User: The target is anthranilate synthase from Actinomycetes.

Target sequence: MSARIVLIDNQDSFVYNLVDALAVAGFEYVVYRNTIEPKVVFDYKPDLIVLSPGPGHPLEAGSMMEIIKQAYGTIPILGICLGFQALLEHFGGDVRPVGPVHGVSDIMELTEEGVASGLFEGLTIDSGPDLPGVIGTKVPVARYHSLGCTDIPEALLSLATCTSDAGTVTMAARTRDNMAIGLQFHPESVLTPSGPHIINRCVEALSTTSTQPAAKPSNADATHKADTADTKE

Starting binder: QEPSVEEQERRFLDSFMGGLRQFLKWAEENRDDEKKLREVRDLLIRFVPQFARSYEIFLKDAGQPGDQVLTSDQ

Backbone model:
């Protein structure tokens, strides 16, 4: 049984590429706009909440911050671009201008934690059969953002970075309790060549943590059941 | 409140055109590198099917009311 995913659409110009990535992977999902009442999200009983990219500042993105506040600790979260910035804000990070990046392909550098995470194994461009024994650290990604974080909160471990005029921008992070992963880049873009693998690995990593939290009783027992996805090629 | 189907399609096409422009700019900046030119070909081969699938998903979404946009089982 694949994970049951709620995708929160923050009016993202590229949302259909992200939905395509979930559909190609065969995940069961529902997409809600960020104006959704949080109760509806939790009544779906998701195994994972995915927070989309979008315009503006995360604090102004509909109900997204309230959804994070209610979900964190119980339902794992994957935050992408704006959604990652929302996670940073939730943990007291400083999301600020780091210079506009308008649809560029760039190279992010994995940290030691990024290498150890397994999320990027085999996906680096500075490794491979021609470089035996070399563990690479360079992953090509698509960047479409002007806000970011150079000063990551203690709750988060930096997995990857890029250099900017504003300093070292965190490009991927996870929480120390493994209940959230954030990606500042766009894994759904064709300019992130390994994007589908990265999305799948993030979903898999987060889904295994959702099976054994010390769960409190949920108010979602009266929720509707989600439809099962069955479409394949 | 709700964007019209025409406005939704314009947003989708703007996103596609933006992605295509960025891709072509990258290809132009790398045209003198034979290895990069083969990568351009390989990325184009992947880009077209992604656009086609994303457009089909847009068609399922177009005109849907309310806060729930799409499900995997439509």
């Amino acid at each position: 049984m694949s994970a049951r995913i709620v995708l929160i659409d923050n009016q993202d110009s590229f949302v259909y590429n992200l939905v395509d990535a979930l559909a190609v992977a065969g995940f069961e999902y529902v997409v809600y706009r960020n104006t959704i009442e949080p109760k509806v999200v939790f009544d779906y009983k998701p195994d994972l909440i995915v927070l989309s990219p979008g315009p503006g500042h995360p604090l102004e993105a509909g109900s997204m911050m309230e959804i994070i506040k209610q979900a964190y600790g119980t339902i794992p979260i994957l935050g992408i671009c704006l959604g990652f910035q929302a996670l940073l804000e939730h943990f007291g990070g400083d999301v600020r201008p780091v210079g506009p990046v308008h649809g560029v392909s760039d190279i992010m550098e994995l940290t030691e934690e990024g290498v150890a995470s397994g999320l990027f194994e085999g996906l680096t461009i500075d490794s491979g059969p021609d470089l035996p024994g070399v563990i690479g650290t360079k992953v090509p990604v698509a960047r479409y953002h002007s806000l970011g974080c150079t000063d990551i909160p203690e709750a988060l471990l930096s997995l990857a970075t890029c250099t900017s005029d504003a300093g070292t921008v965190t490009m991927a992070a996870r929480t120390r309790d493994n209940m959230a992963i954030g990606l500042q880049f766009h894994p759904e873009s064709v300019l992130t060549p390994s994007g589908p693998h990265i999305i799948n690995r993030c979903v898999e990593a987060l889904s295994t943590t959702s099976t054994q939290p010390a769960a409190k009783p949920s108010n979602a027992d009266a929720t509707h059941k989600a439809d099962t996805a069955d479409t394949k090629e | 409140q709700e964007p019209s189907v025409e406005e939704q399609e314009r947003r989708f096409l703007d996103s596609f055109m933006g992605g295509l422009r960025q891709f072509l700019k990258w290809a132009e900046e790398n045209r003198d590198d034979e290895k990069k030119l083969r990568e351009v070909r390989d990325l184009l081969i992947r880009f077209v099917p992604q656009f086609a699938r994303s457009y089909e998903i847009f068609l399922k979404d177009a005109g849907q009311p309310g806060d729930q946009v799409l499900t995997s089982d439509q």

Advisor: Every structure and binding outcome here comes from prediction, not measurement.

User: The first step is D67->L, in a binder loop. The aspartate pairs backbones with target R33, hydrogen-bonds to T35 and touches I36. What happens?

Advisor: The substitution is expected to hurt, so the starting binder remains the working design. The variant has no reliable predicted placement on the target. Leucine's side chain cannot hydrogen-bond to target T35, which may be the cause.

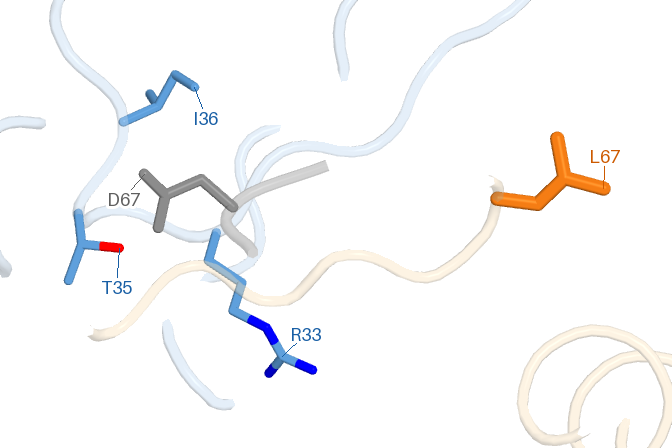
D67->L is overlaid on the earlier pose, with the old side chain gray, the new one orange, and target R33, T35 and I36 blue. Only one of the repeated predictions is pictured each time, with dashes for its possible hydrogen bonds; the text goes by what most predictions agree on, which may be fewer bonds.

User: What about S54->H with Q68->V? Binder S54, in the second helix, touches target Y16 and hydrogen-bonds to N17, while the binder's loop residue Q68 lies against target V30 and Y32.

Advisor: This is a poorer predicted binder and is set aside. Its position on the target is uncertain. Histidine may crowd the serine's site, but either substitution could be responsible.

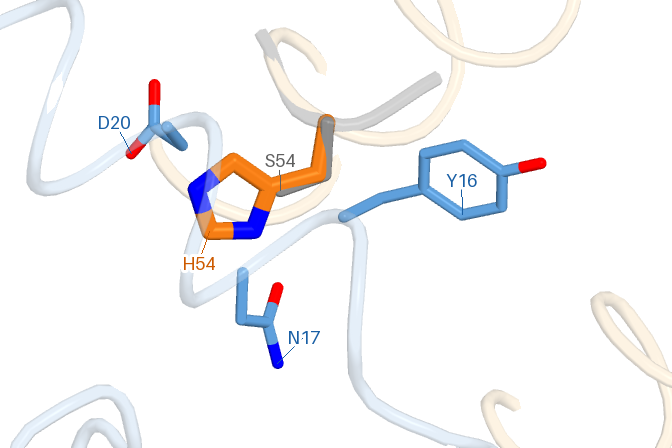
S54->H is overlaid on the earlier pose beside target Y16, N17 and D20.

User: Binder E2, in the N-terminal loop, has no lasting target contact. How does E2->W fare?

Advisor: It is predicted to be beneficial and joins the working design. The tryptophan rests against target D9, Q11 and R33, suggesting that its broad ring covers surface the glutamate leaves exposed.

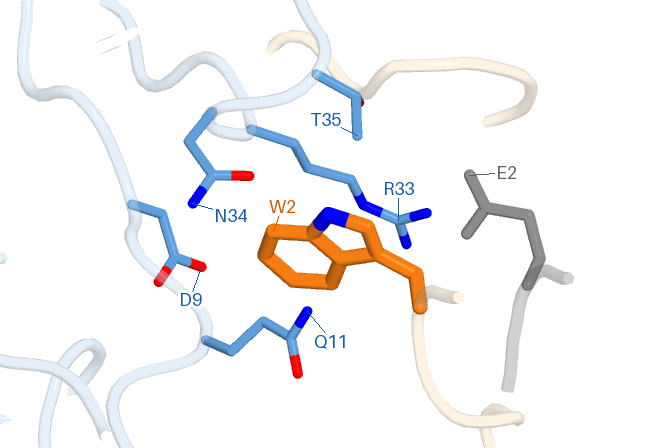
E2->W appears near target D9, Q11 and R33, with the old binder laid onto the new pose.

User: And F16->Q, in the binder's first helix? The phenylalanine makes no consistent contact with the target.

Advisor: That is expected to help, and it carries forward. The glutamine hydrogen-bonds to target N17, and binder Q8 gains a hydrogen bond to target Y16. An amide probably suits this spot by offering the asparagine a polar partner.

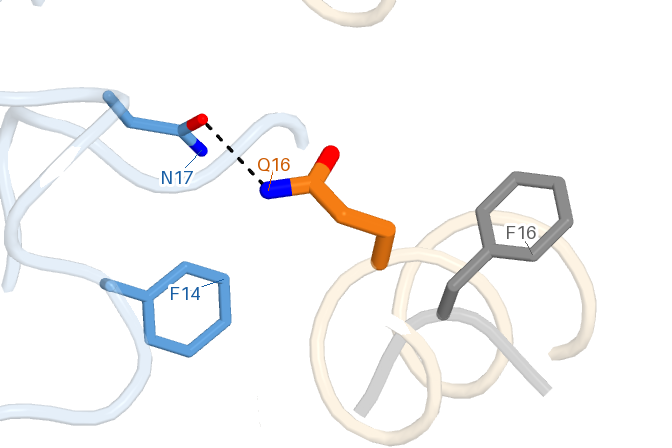
F16->Q is shown with target F14 and N17.

User: Next come D61->M and T71->R. Binder D61, in the second helix, touches and hydrogen-bonds to target Y16, and T71, on the binder's strand, touches target V30.

Advisor: The result is a far better predicted binder, and both enter the working design. Methionine still meets target Y16, and arginine target V30. Nearby hydrogen bonds shift: the backbone of binder Q64 gains one to target R33, while binder Q8 and S54 lose theirs to target Y16. Removing a charge beside the aromatic ring may make burial easier, though neither substitution is tested alone.

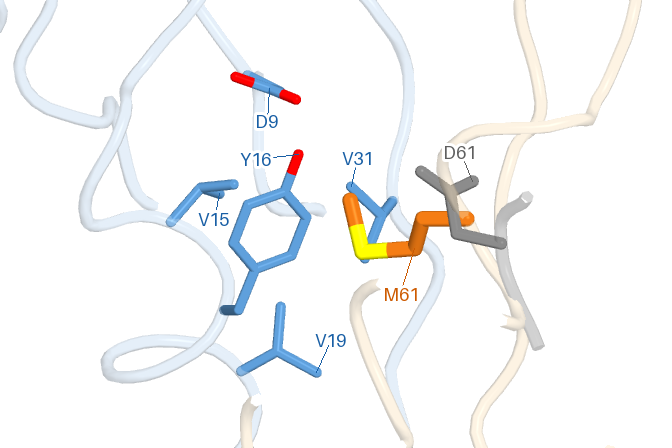
D61->M is shown among target V15, Y16, V19 and V31.

User: What does S72->L do? This serine, just past the binder's strand, touches target E28 and hydrogen-bonds to the Y29 backbone through both its own backbone and its side chain.

Advisor: It is predicted to be deleterious, so serine stays. Leucine keeps the backbone pairing with target Y29 but loses the side-chain bond and the E28 contact. The hydroxyl likely helps fasten this end of the strand.

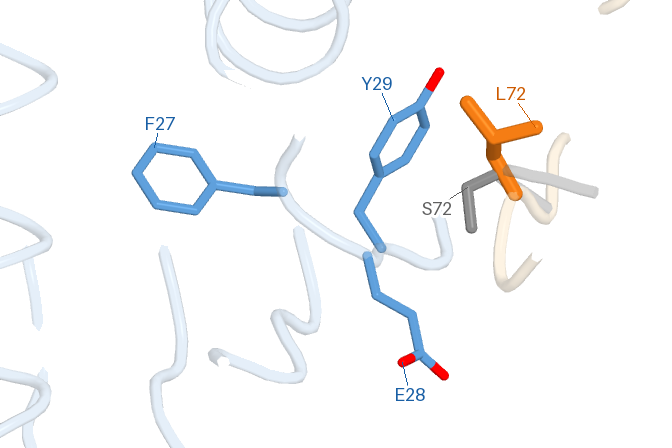
S72->L is shown beside target F27, E28 and Y29.

User: How about E56->A, at a position in the binder's second helix with no stable target contact?

Advisor: The prediction is neutral, leaving the working design unchanged. Alanine does not engage the target either, which presumably explains the indifference.

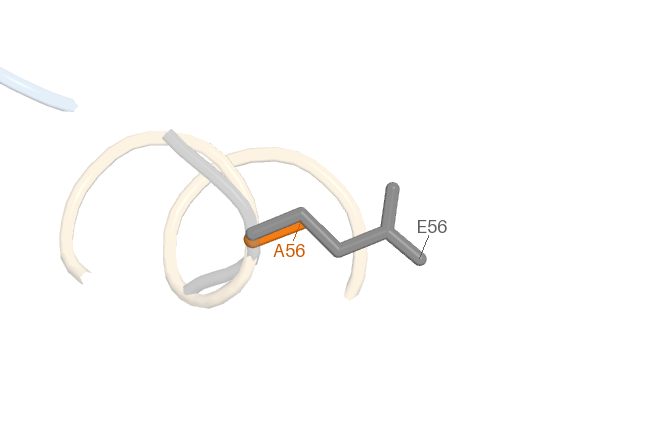
E56->A is shown with no target residue near enough to draw.

User: Suppose W2->E comes with S72->N. Binder W2 covers target D9, N10, Q11 and R33, and binder S72 holds target E28 and Y29.

Advisor: Together they are expected to hurt badly, and neither is kept. Glutamate forms a salt bridge with target R33, and asparagine bonds to the backbone of target F27 and Y29. However, binder P3 leaves target Q11, binder S54 loses its bond to target N17, and binder D73 approaches the like-charged target E28. Losing the ring probably contributes, given the earlier comparison of these two residues at binder position 2.

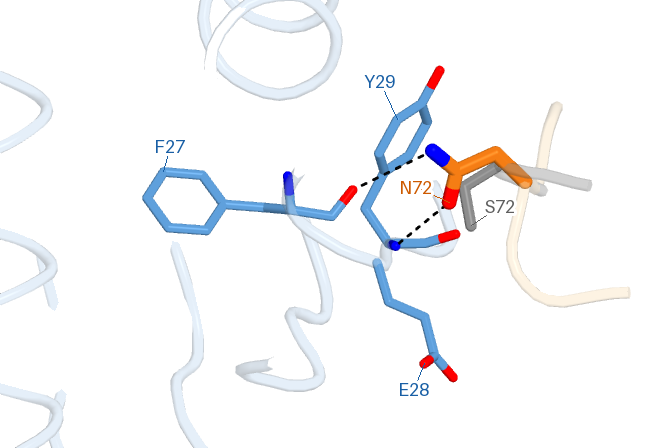
S72->N is shown with target F27, E28 and Y29.

User: What of R11->S with L43->G? R11, in the binder's first helix, only grazes target Q11 and S13, while L43, in its second, leans on target P193.

Advisor: Predicted binding is about the same, and the pair is not adopted. Serine brushes target S13, glycine brushes target V190, and binder R46 loses its bond to the backbone of target P193. The contacts around that proline appear to contribute little.

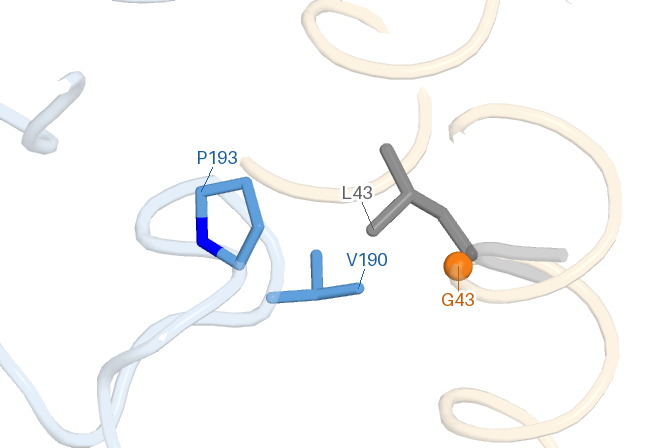
L43->G is shown near target V190 and P193.

User: Now take G19->E and F23->L, in the binder's first helix. The glycine scarcely reaches target L191, and the phenylalanine sits on target V190.

Advisor: This step is predicted to be beneficial, and the working design takes both. Glutamate lies against target F14, Y144 and S189 through L191, hydrogen-bonding to Y144 and S189. Leucine touches target V190 and L191. Filling the space beside glycine with a hydrogen-bonding side chain plausibly helps, although leucine's nonpolar fit may matter too.

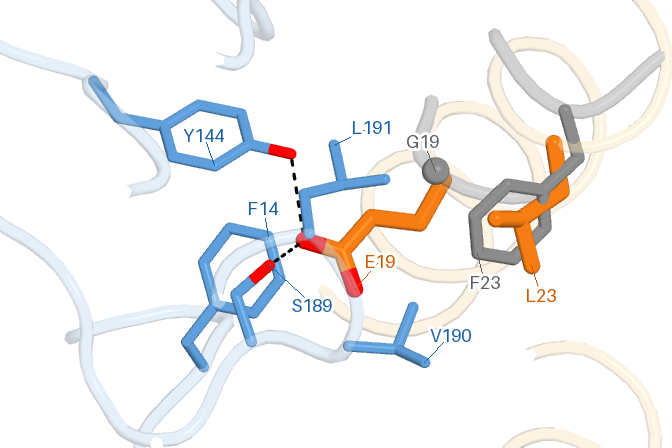
G19->E and F23->L are shown with target F14, Y144, S189, V190 and L191.

User: In the same helix, binder S15 hydrogen-bonds to target S13 and touches F14. Does S15->Q matter?

Advisor: It is expected to make little difference, so serine remains. Glutamine makes the same contacts, and the backbone of binder Q1 gains a bond to target Q11. Either polar side chain seems able to serve here.

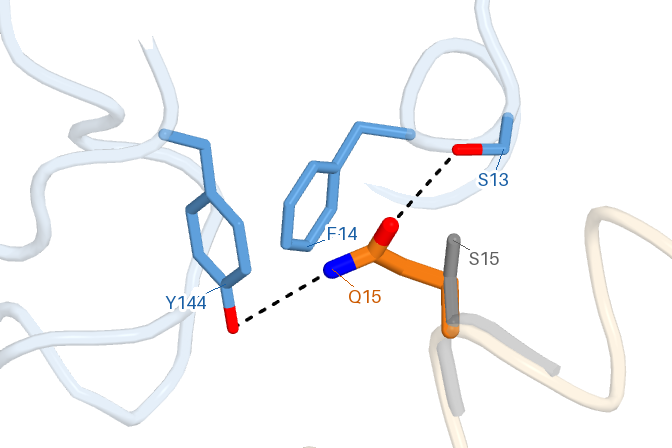
S15->Q is shown beside target S13, F14 and Y144.

User: What about W2->R with V69->L? Binder W2 now spans target D9, N10, Q11, R33 and N34. V69, on the binder's strand, pairs backbones with target V31 and touches R33.

Advisor: The combination is predicted to be neutral and is not carried forward. Arginine touches only target R33, close to a like charge, while leucine keeps the valine's contacts and adds target D9. Leucine might offset the lost ring, but the contacts do not clearly explain the result.

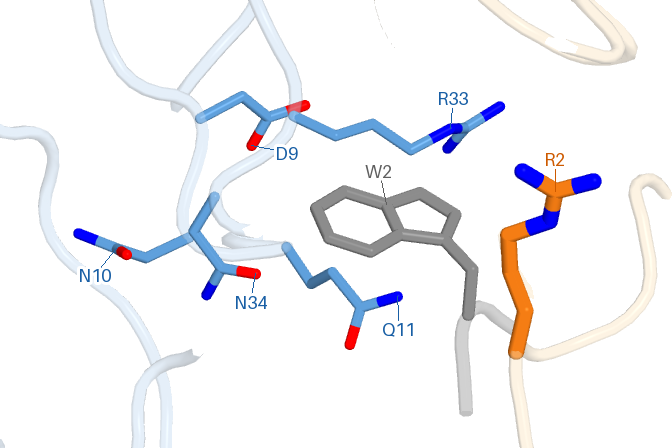
W2->R is shown with target D9, N10, Q11, R33 and N34.

User: And W2->E with S54->A? The tryptophan covers that same patch, and binder S54 sits against target Y16 and N17.

Advisor: This variant is a far poorer predicted binder, so the working design stands. No dependable arrangement of the complex emerges. The outcome fits glutamate being unfavorable at binder position 2, though alanine's share is unknown.

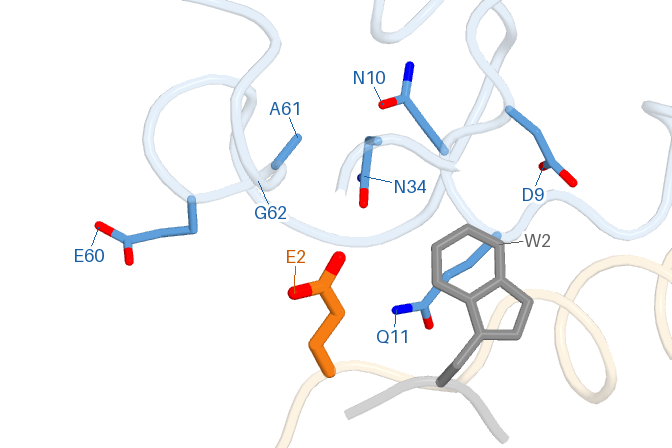
W2->E is overlaid on the earlier pose near target D9, N10, Q11 and N34.

User: On the binder's strand, R71 rests against target V30. What follows from R71->I?

Advisor: No real change in binding is predicted, and arginine stays. Isoleucine touches target V30 as well, suggesting that this contact needs no positive charge.

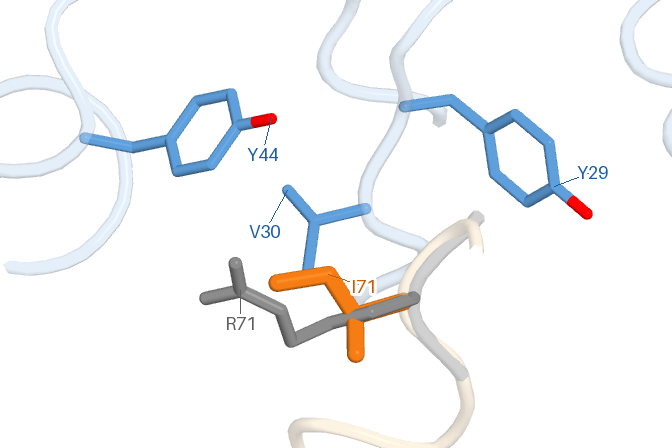
R71->I is shown with target Y29, V30 and Y44.

User: How do Q50->H and D67->Q fare? Binder Q50, in the second helix, skims target N17, D20, E188 and V190. Binder D67 bonds to target R33 and T35 and touches I36.

Advisor: They are predicted to be neutral together, and neither is retained. Histidine hydrogen-bonds to target N17, D20 and the E188 backbone, while binder L23 loses contact with target V190. The new bonds may only repay the cost of displacing water. Glutamine preserves the bonds to target R33 and T35, consistent with a preference for a polar residue there.

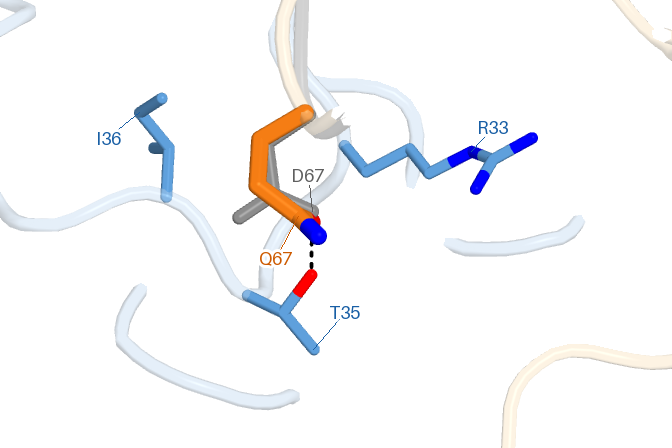
D67->Q is shown beside target R33, T35 and I36.

User: Which design ranks highest overall?

Advisor: It carries E2->W, F16->Q, G19->E, F23->L, D61->M and T71->R, and is a far better predicted binder than the start.

Its sequence: QWPSVEEQERRFLDSQMGELRQLLKWAEENRDDEKKLREVRDLLIRFVPQFARSYEIFLKMAGQPGDQVLRSDQ

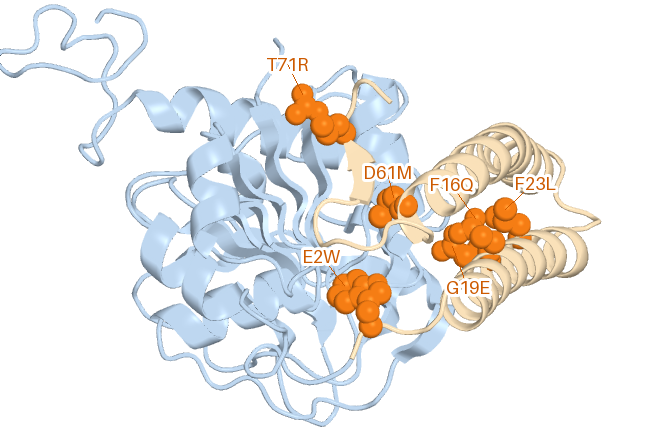
The whole complex shows the target in pale blue and the binder in pale orange, with side chains that differ from the start as orange spheres.

User: What does this target want from a binder?

Advisor: The predictions favor a binder strand and flanking loops that pair backbones with target Y29, V31 and R33, supported by hydrogen-bonding side chains like binder D67 and S72. They also favor nonpolar cover for target Y16, supplied by binder F12, I57, F58 and M61, and tryptophan at binder position 2. In the helices, binder Q16 gives target N17 an amide partner, binder R53 forms a salt bridge with target D20, and binder E19 and L23 fit the partly polar patch around target Y144 and S189 through L191. Support for binder E19, L23 and M61 comes only from paired substitutions.

Binder positions 11, 15, 43, 50, 56 and 71 appear to tolerate the alternatives tried. The predictions argue against glutamate at binder position 2, leucine at 67 or 72, and H54 combined with V68. Extra hydrogen bonds alone do not guarantee a better predicted binder.